Interviewer: The target is a bacterial DUF6957 family protein: MSTPTEALNGLDLCVQEAADLVEREYGPGQRWCLVKHWTMLTVAGVGQPLLYAETVIHDSAGRFAQGEWVRTSPAVEPPANGLFRTRNTLYILNGPGAAASTTPQVVLSLH

The starting design is an antibody Fv, numbered sequentially along each chain: VH: EVQLVESGGGLVQPGGSLRLSCAASGFTFSDYYMHWVRQAPGKGLEWVARIDTKRGSTRYADSVKGRFTISADTSKNTAYLQMNSLRAEDTAVYYCARADFRLSSNGPPFDYWGQGTLVTVSS VL: DIQMTQSPSSLSASVGDRVTITCRASQDILSDWGEALAWYQQKPGKAPKLLIYWATTLQSGVPSRFSGSGSGTDFTLTISSLQPEDFATYYCQQLDIFPLTFGQGTKVEIK

How does it sit?

Designer: Every structure and binding effect here is computed, and none is measured. Heavy-chain Arg50, Ser57 and Arg59 gather around target Glu68, while heavy-chain Phe101 lies against target Trp69 and His111. Light-chain Trp33 covers target Pro74, and light-chain Glu35 and Asp96 form salt bridges with target Arg87 and Arg31, respectively.

Interviewer: How does valine in place of heavy-chain Ser57 alter the interaction?

Designer: The predicted interaction is diminished. Valine still touches target Glu68 but has no hydroxyl to bond with it. Other contacts shift too, with heavy-chain Asp52 losing its hydrogen bond to target Trp69, so the cause is uncertain.

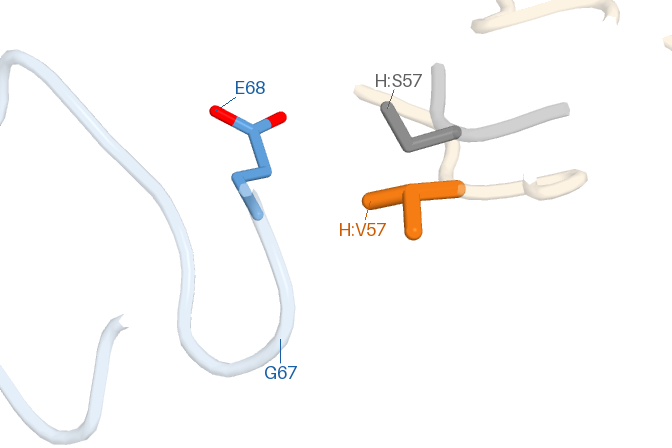
Valine in place of heavy-chain Ser57, with the old side chain gray, the new one orange, and target Gly67 and Glu68 blue. Here and below, any dashes link polar atoms that lie close in one sampled model; the text goes by what most predictions agree on, which may be fewer bonds.

Interviewer: How would you classify binding with phenylalanine in place of heavy-chain Ser57 and valine in place of heavy-chain Phe101?

Designer: Increased, in the prediction. Phenylalanine gives up the hydrogen bond to target Glu68 and rests against Gly67 and Glu68. Valine keeps contact with target Trp69 and His111 and adds a backbone hydrogen bond to Arg71, perhaps because a smaller residue lets the loop settle. Neither earns sole credit. This mutant becomes the template, the basis for further replacements and comparisons.

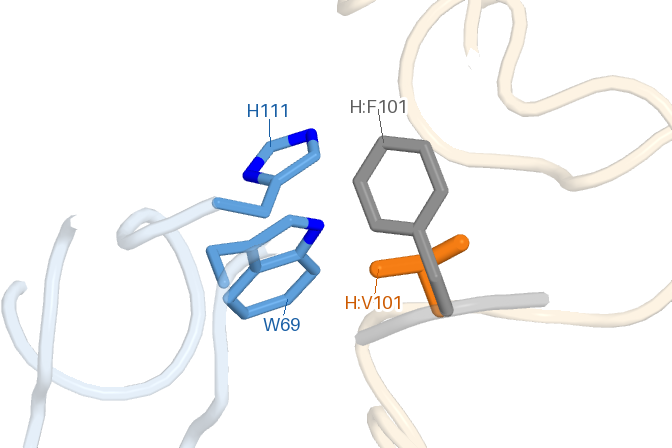
Valine in place of heavy-chain Phe101, with target Trp69 and His111.

Interviewer: Should isoleucine in place of heavy-chain Leu103, with serine in place of light-chain Asp32, be avoided?

Designer: Yes, predicted binding drops. Isoleucine, like leucine, only grazes target Arg71. Serine stays against target Ser73 and even gains a backbone hydrogen bond there, so the contacts do not explain the decline.

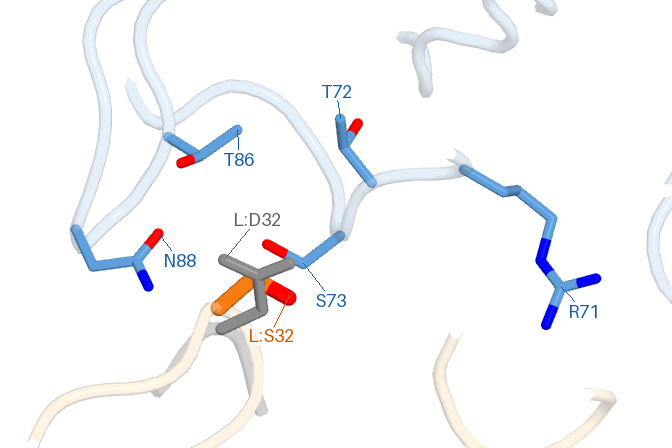
Serine in place of light-chain Asp32, with target Ser73, Thr86 and Asn88.

Interviewer: If histidine in place of heavy-chain Arg55 were the only difference from the template, would binding remain the same?

Designer: Yes, roughly, as modelled. Arginine hydrogen-bonds to target Tyr52 and the backbones of Glu54 and His111. Histidine instead bonds to target Trp69 and leans on it and His111, apparently an even trade. The template keeps arginine.

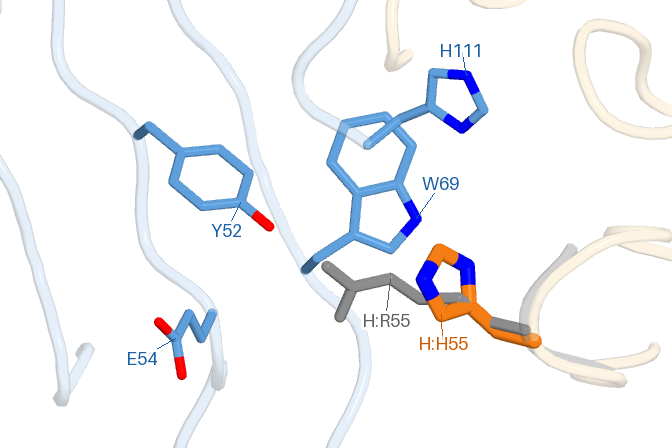
Histidine in place of heavy-chain Arg55, with target Tyr52, Glu54, Trp69 and His111.

Interviewer: What happens to the interaction with phenylalanine in place of heavy-chain Val101 and leucine in place of heavy-chain Phe110?

Designer: It is predicted to weaken. Phenylalanine retains valine's contacts with target Trp69, His111 and Arg71, so that backbone bond does not require a small residue. Neither side chain at heavy-chain 110 engages the target consistently. Added bulk or altered packing within the antibody could be responsible, but the contacts cannot say.

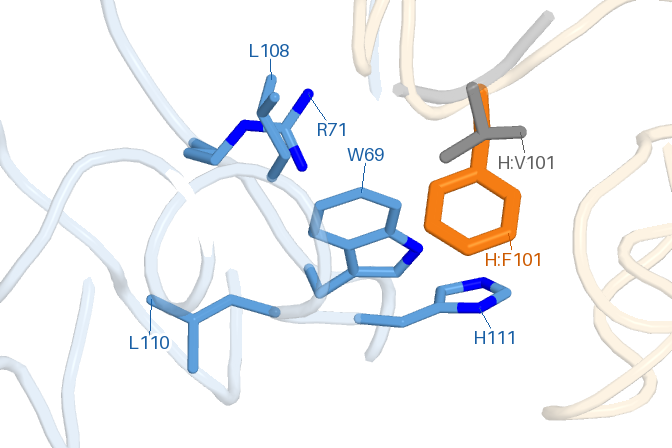
Phenylalanine in place of heavy-chain Val101, with target Trp69, Arg71 and His111.

Interviewer: Is binding increased, decreased or unchanged by histidine in place of heavy-chain Arg59?

Designer: Essentially unchanged, by computation. Arginine's salt bridge to target Glu68 and bond to the Gly62 backbone give way to a hydrogen bond with Glu68. Light-chain Leu30 also gains a backbone bond to target Asn88. A polar partner seems sufficient here, though the template stays as it is.

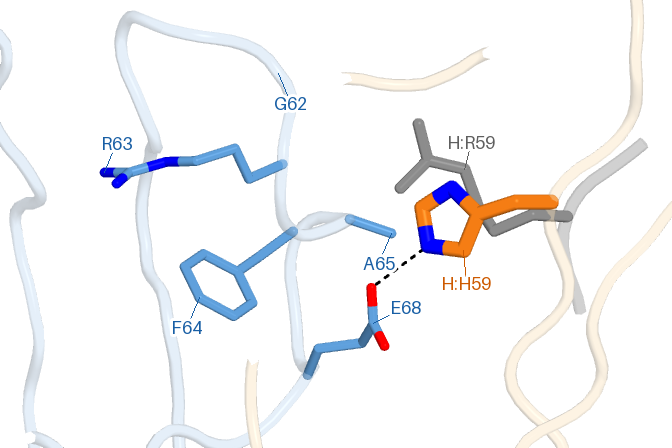
Histidine in place of heavy-chain Arg59, with target Gly62 and Glu68.

Interviewer: Should valine in place of light-chain Ile97 be avoided?

Designer: Not necessarily; it is predicted to be about neutral. Isoleucine skims target Arg31, Ala61 and Arg63, whereas valine settles against Arg63. That may offset the loss of heavy-chain Arg59's salt bridge to target Glu68. Isoleucine stays.

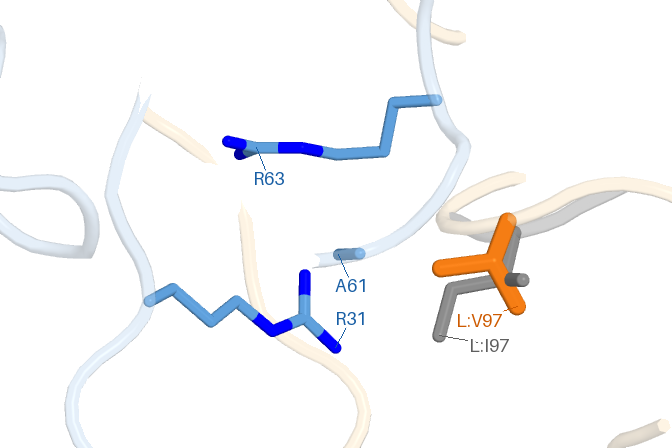
Valine in place of light-chain Ile97, with target Arg31, Ala61 and Arg63.

Interviewer: With only valine in place of heavy-chain Tyr33 and asparagine in place of heavy-chain Lys54, would binding stay the same?

Designer: Yes, it is expected to stay about level. Valine loses tyrosine's faint touch on target Trp69, and asparagine only brushes target His111, where lysine rests. Heavy-chain Arg59 loses its salt bridge and Val101 its contact with target His111, while heavy-chain Arg55 gains a possibly compensating bond to the target's Gly67 backbone. Neither replacement is kept.

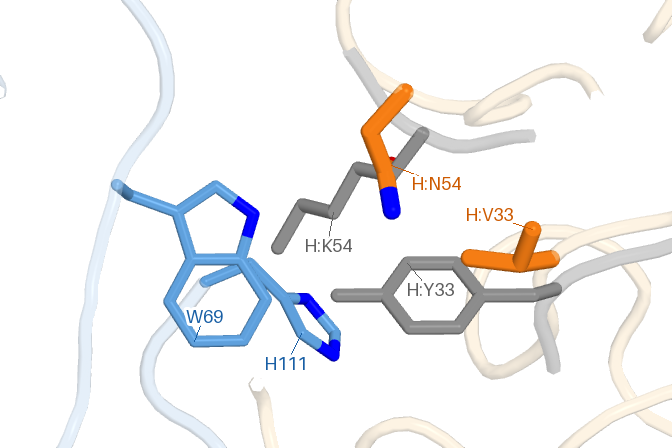
Asparagine and valine in place of heavy-chain Lys54 and Tyr33, with target Trp69 and His111.

Interviewer: How do phenylalanine in place of light-chain Trp33 and aspartate in place of light-chain Ile97 alter the interaction?

Designer: The modelled interaction is diminished. Tryptophan spans target Leu50, Ser73 and Pro74, but the smaller ring reaches only Ser73. Aspartate, like isoleucine, makes marginal contact, and the heavy chain loosens around target Arg71. Lost nonpolar coverage is a plausible cause, although the replacements are not separated.

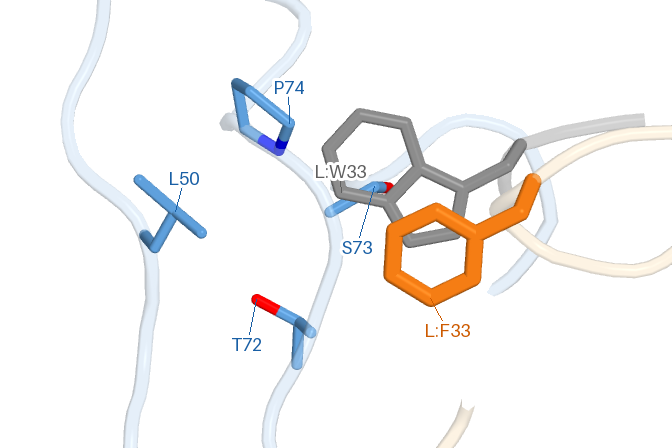
Phenylalanine in place of light-chain Trp33, with target Leu50, Ser73 and Pro74.

Interviewer: How would you classify binding with threonine in place of heavy-chain Ser30 and glutamine in place of heavy-chain Ser104?

Designer: About unchanged in the prediction, so the template stands. Heavy-chain 30 goes from a backbone hydrogen bond with target His111 to a glancing touch, and heavy-chain 104 hardly meets target Arg71 either way. Both positions look peripheral.

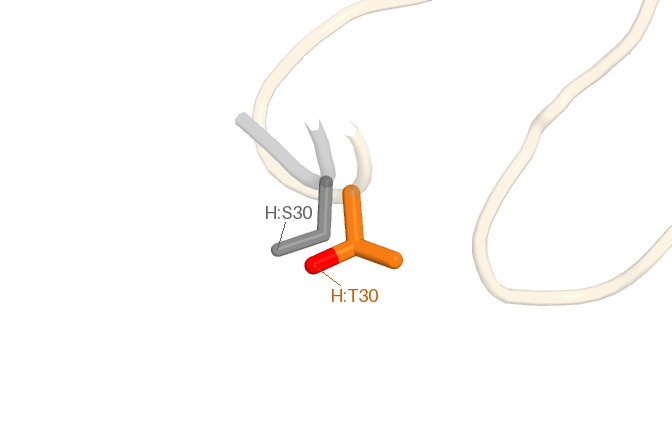
Threonine in place of heavy-chain Ser30, with no target residue near enough to draw.

Interviewer: Should glycine in place of heavy-chain Arg59, with methionine in place of light-chain Phe98, be avoided?

Designer: Yes, computed binding falls. Glycine gives up arginine's links to target Gly62 and Glu68, while methionine, like phenylalanine, scarcely reaches target Arg63. Since histidine is tolerated at heavy-chain 59, losing a polar side chain altogether may be the problem, though methionine could contribute.

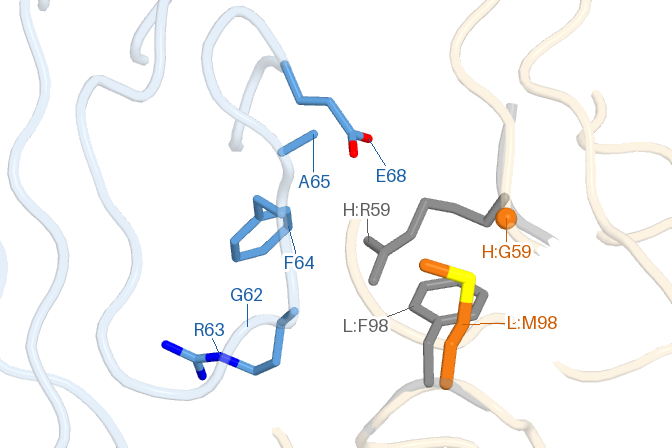
Glycine in place of heavy-chain Arg59 and methionine in place of light-chain Phe98, with target Gly62, Arg63 and Glu68.

Interviewer: If lysine in place of heavy-chain Arg55 and serine in place of heavy-chain Phe57 were the only differences, would binding remain the same?

Designer: No, it is predicted to increase. Lysine lets go of target Tyr52, Glu54 and Trp69 and lies against His111, still bonding to its backbone. Serine restores the hydrogen bond to target Glu68, and heavy-chain Asp52 now touches and bonds to target His111. The loop seems to suit these polar partners better, and both replacements enter the template together.

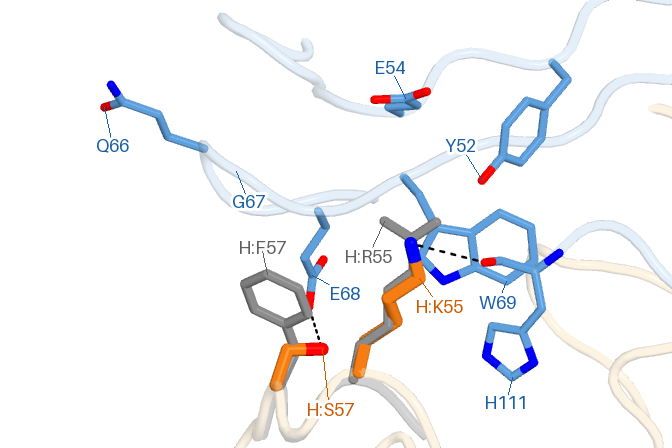
Lysine and serine in place of heavy-chain Arg55 and Phe57, with target Glu68, Trp69 and His111.

Interviewer: What does glycine in place of light-chain Ser31 do to the interaction?

Designer: The predicted interaction is enhanced. Serine's backbone bonds to target Asn88, while glycine's reaches Arg87 as well. Glycine's flexibility probably helps the loop align with them. It joins the template.

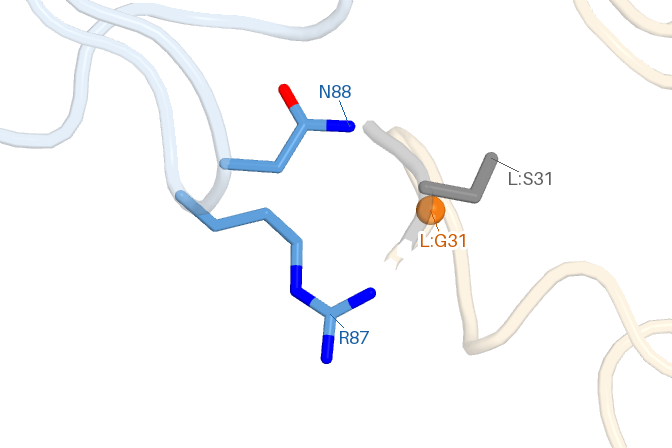
Glycine in place of light-chain Ser31, with target Arg87 and Asn88.

Interviewer: Is binding increased, decreased or unchanged with histidine in place of heavy-chain Val101 and tyrosine in place of light-chain Ile97?

Designer: Greatly decreased, as modelled. Histidine stays against target Trp69 and His111 and bonds to the latter, but loses the backbone bond to Arg71. Heavy-chain Asp52 parts from target His111, and heavy-chain Arg102 from target Leu108. Tyrosine adds a hydrogen bond to target Arg31 and contact with Ala61. Histidine may be displacing its neighbours, though either replacement could contribute.

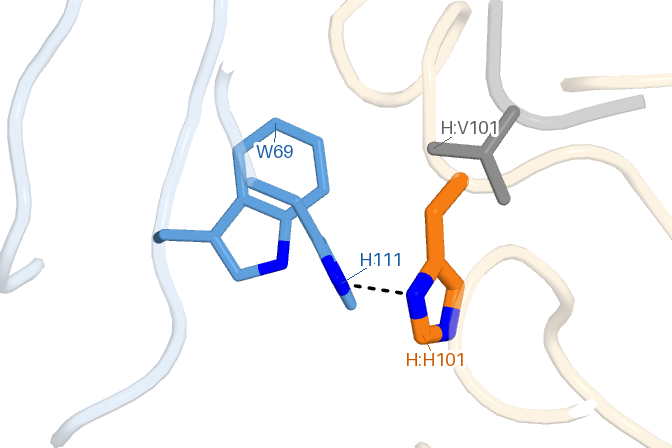
Histidine in place of heavy-chain Val101, with target Trp69 and His111.

Interviewer: Should arginine in place of heavy-chain Ser57, with glutamine in place of light-chain Asp32, be avoided?

Designer: Not necessarily; predicted binding is about the same. Arginine lies along target Gly67 and Glu68, losing serine's hydrogen bond without forming a salt bridge. Glutamine keeps the backbone bond to target Ser73 and adds a bond to the Arg71 backbone. The effects may cancel, and neither replacement is adopted.

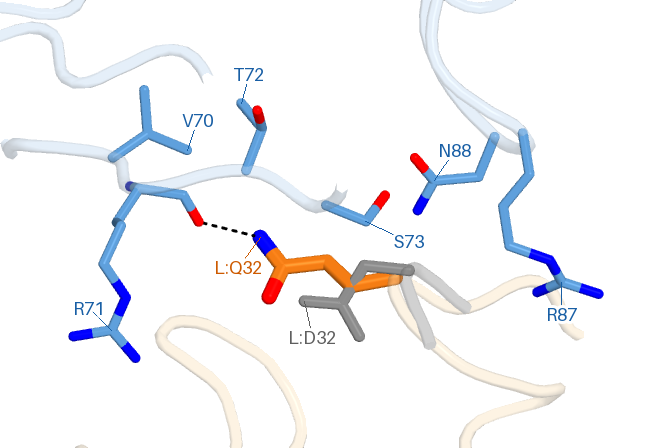
Glutamine in place of light-chain Asp32, with target Arg71 and Ser73.

Interviewer: With threonine in place of heavy-chain Lys54 alone, would binding remain the same?

Designer: No, it is expected to decrease, so lysine stays. The shorter threonine hardly reaches target His111, and heavy-chain Asp52 loses its hold on that residue too. That knock-on loss may explain why the earlier asparagine mutant is tolerated: its template has no such Asp52 contact to lose.

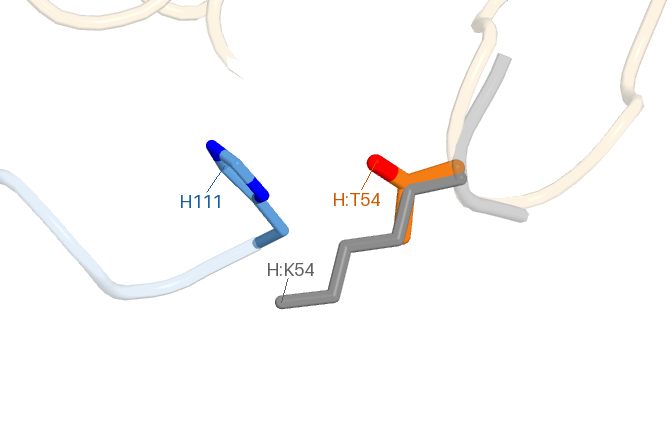
Threonine in place of heavy-chain Lys54, with target His111.

Interviewer: Which design comes out best overall?

Designer: The one with lysine in place of heavy-chain Arg55, valine in place of heavy-chain Phe101 and glycine in place of light-chain Ser31: VH: EVQLVESGGGLVQPGGSLRLSCAASGFTFSDYYMHWVRQAPGKGLEWVARIDTKKGSTRYADSVKGRFTISADTSKNTAYLQMNSLRAEDTAVYYCARADVRLSSNGPPFDYWGQGTLVTVSS VL: DIQMTQSPSSLSASVGDRVTITCRASQDILGDWGEALAWYQQKPGKAPKLLIYWATTLQSGVPSRFSGSGSGTDFTLTISSLQPEDFATYYCQQLDIFPLTFGQGTKVEIK

Its predicted binding is far better than the starting design's, and its interface is modelled with confidence.

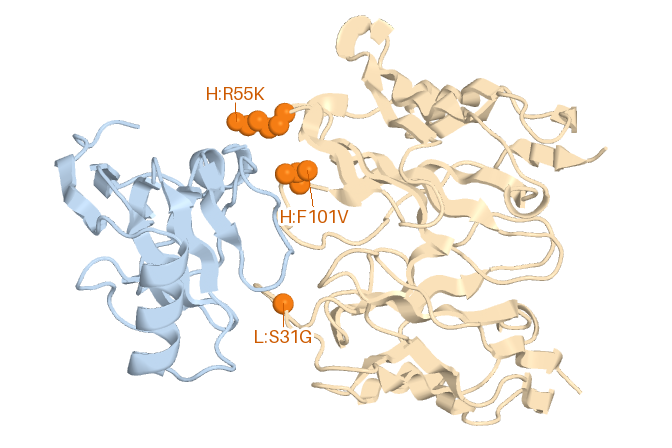
The whole final complex, with the target pale blue, the binder pale orange and side chains that differ from the start as orange spheres.

Interviewer: What does this target want from a binder?

Designer: The predictions favor polar partners around target Glu68, supplied by heavy-chain Arg50, Ser57 and Arg59, with histidine tolerated at 59. Around target Trp69 and His111, they favor heavy-chain Asp52, long lysines at 54 and 55, and a compact nonpolar valine at 101 whose backbone bonds to target Arg71. On the light chain, they favor flexible Gly31 and the broad ring of Trp33, with acidic Glu35 and Asp96 facing target arginines, although those acids are never varied.

They argue against valine at heavy-chain 57 and threonine at heavy-chain 54. Less certainly, because the evidence comes from paired replacements, they also discourage rings at heavy-chain 101, glycine at heavy-chain 59 and a smaller ring at light-chain 33.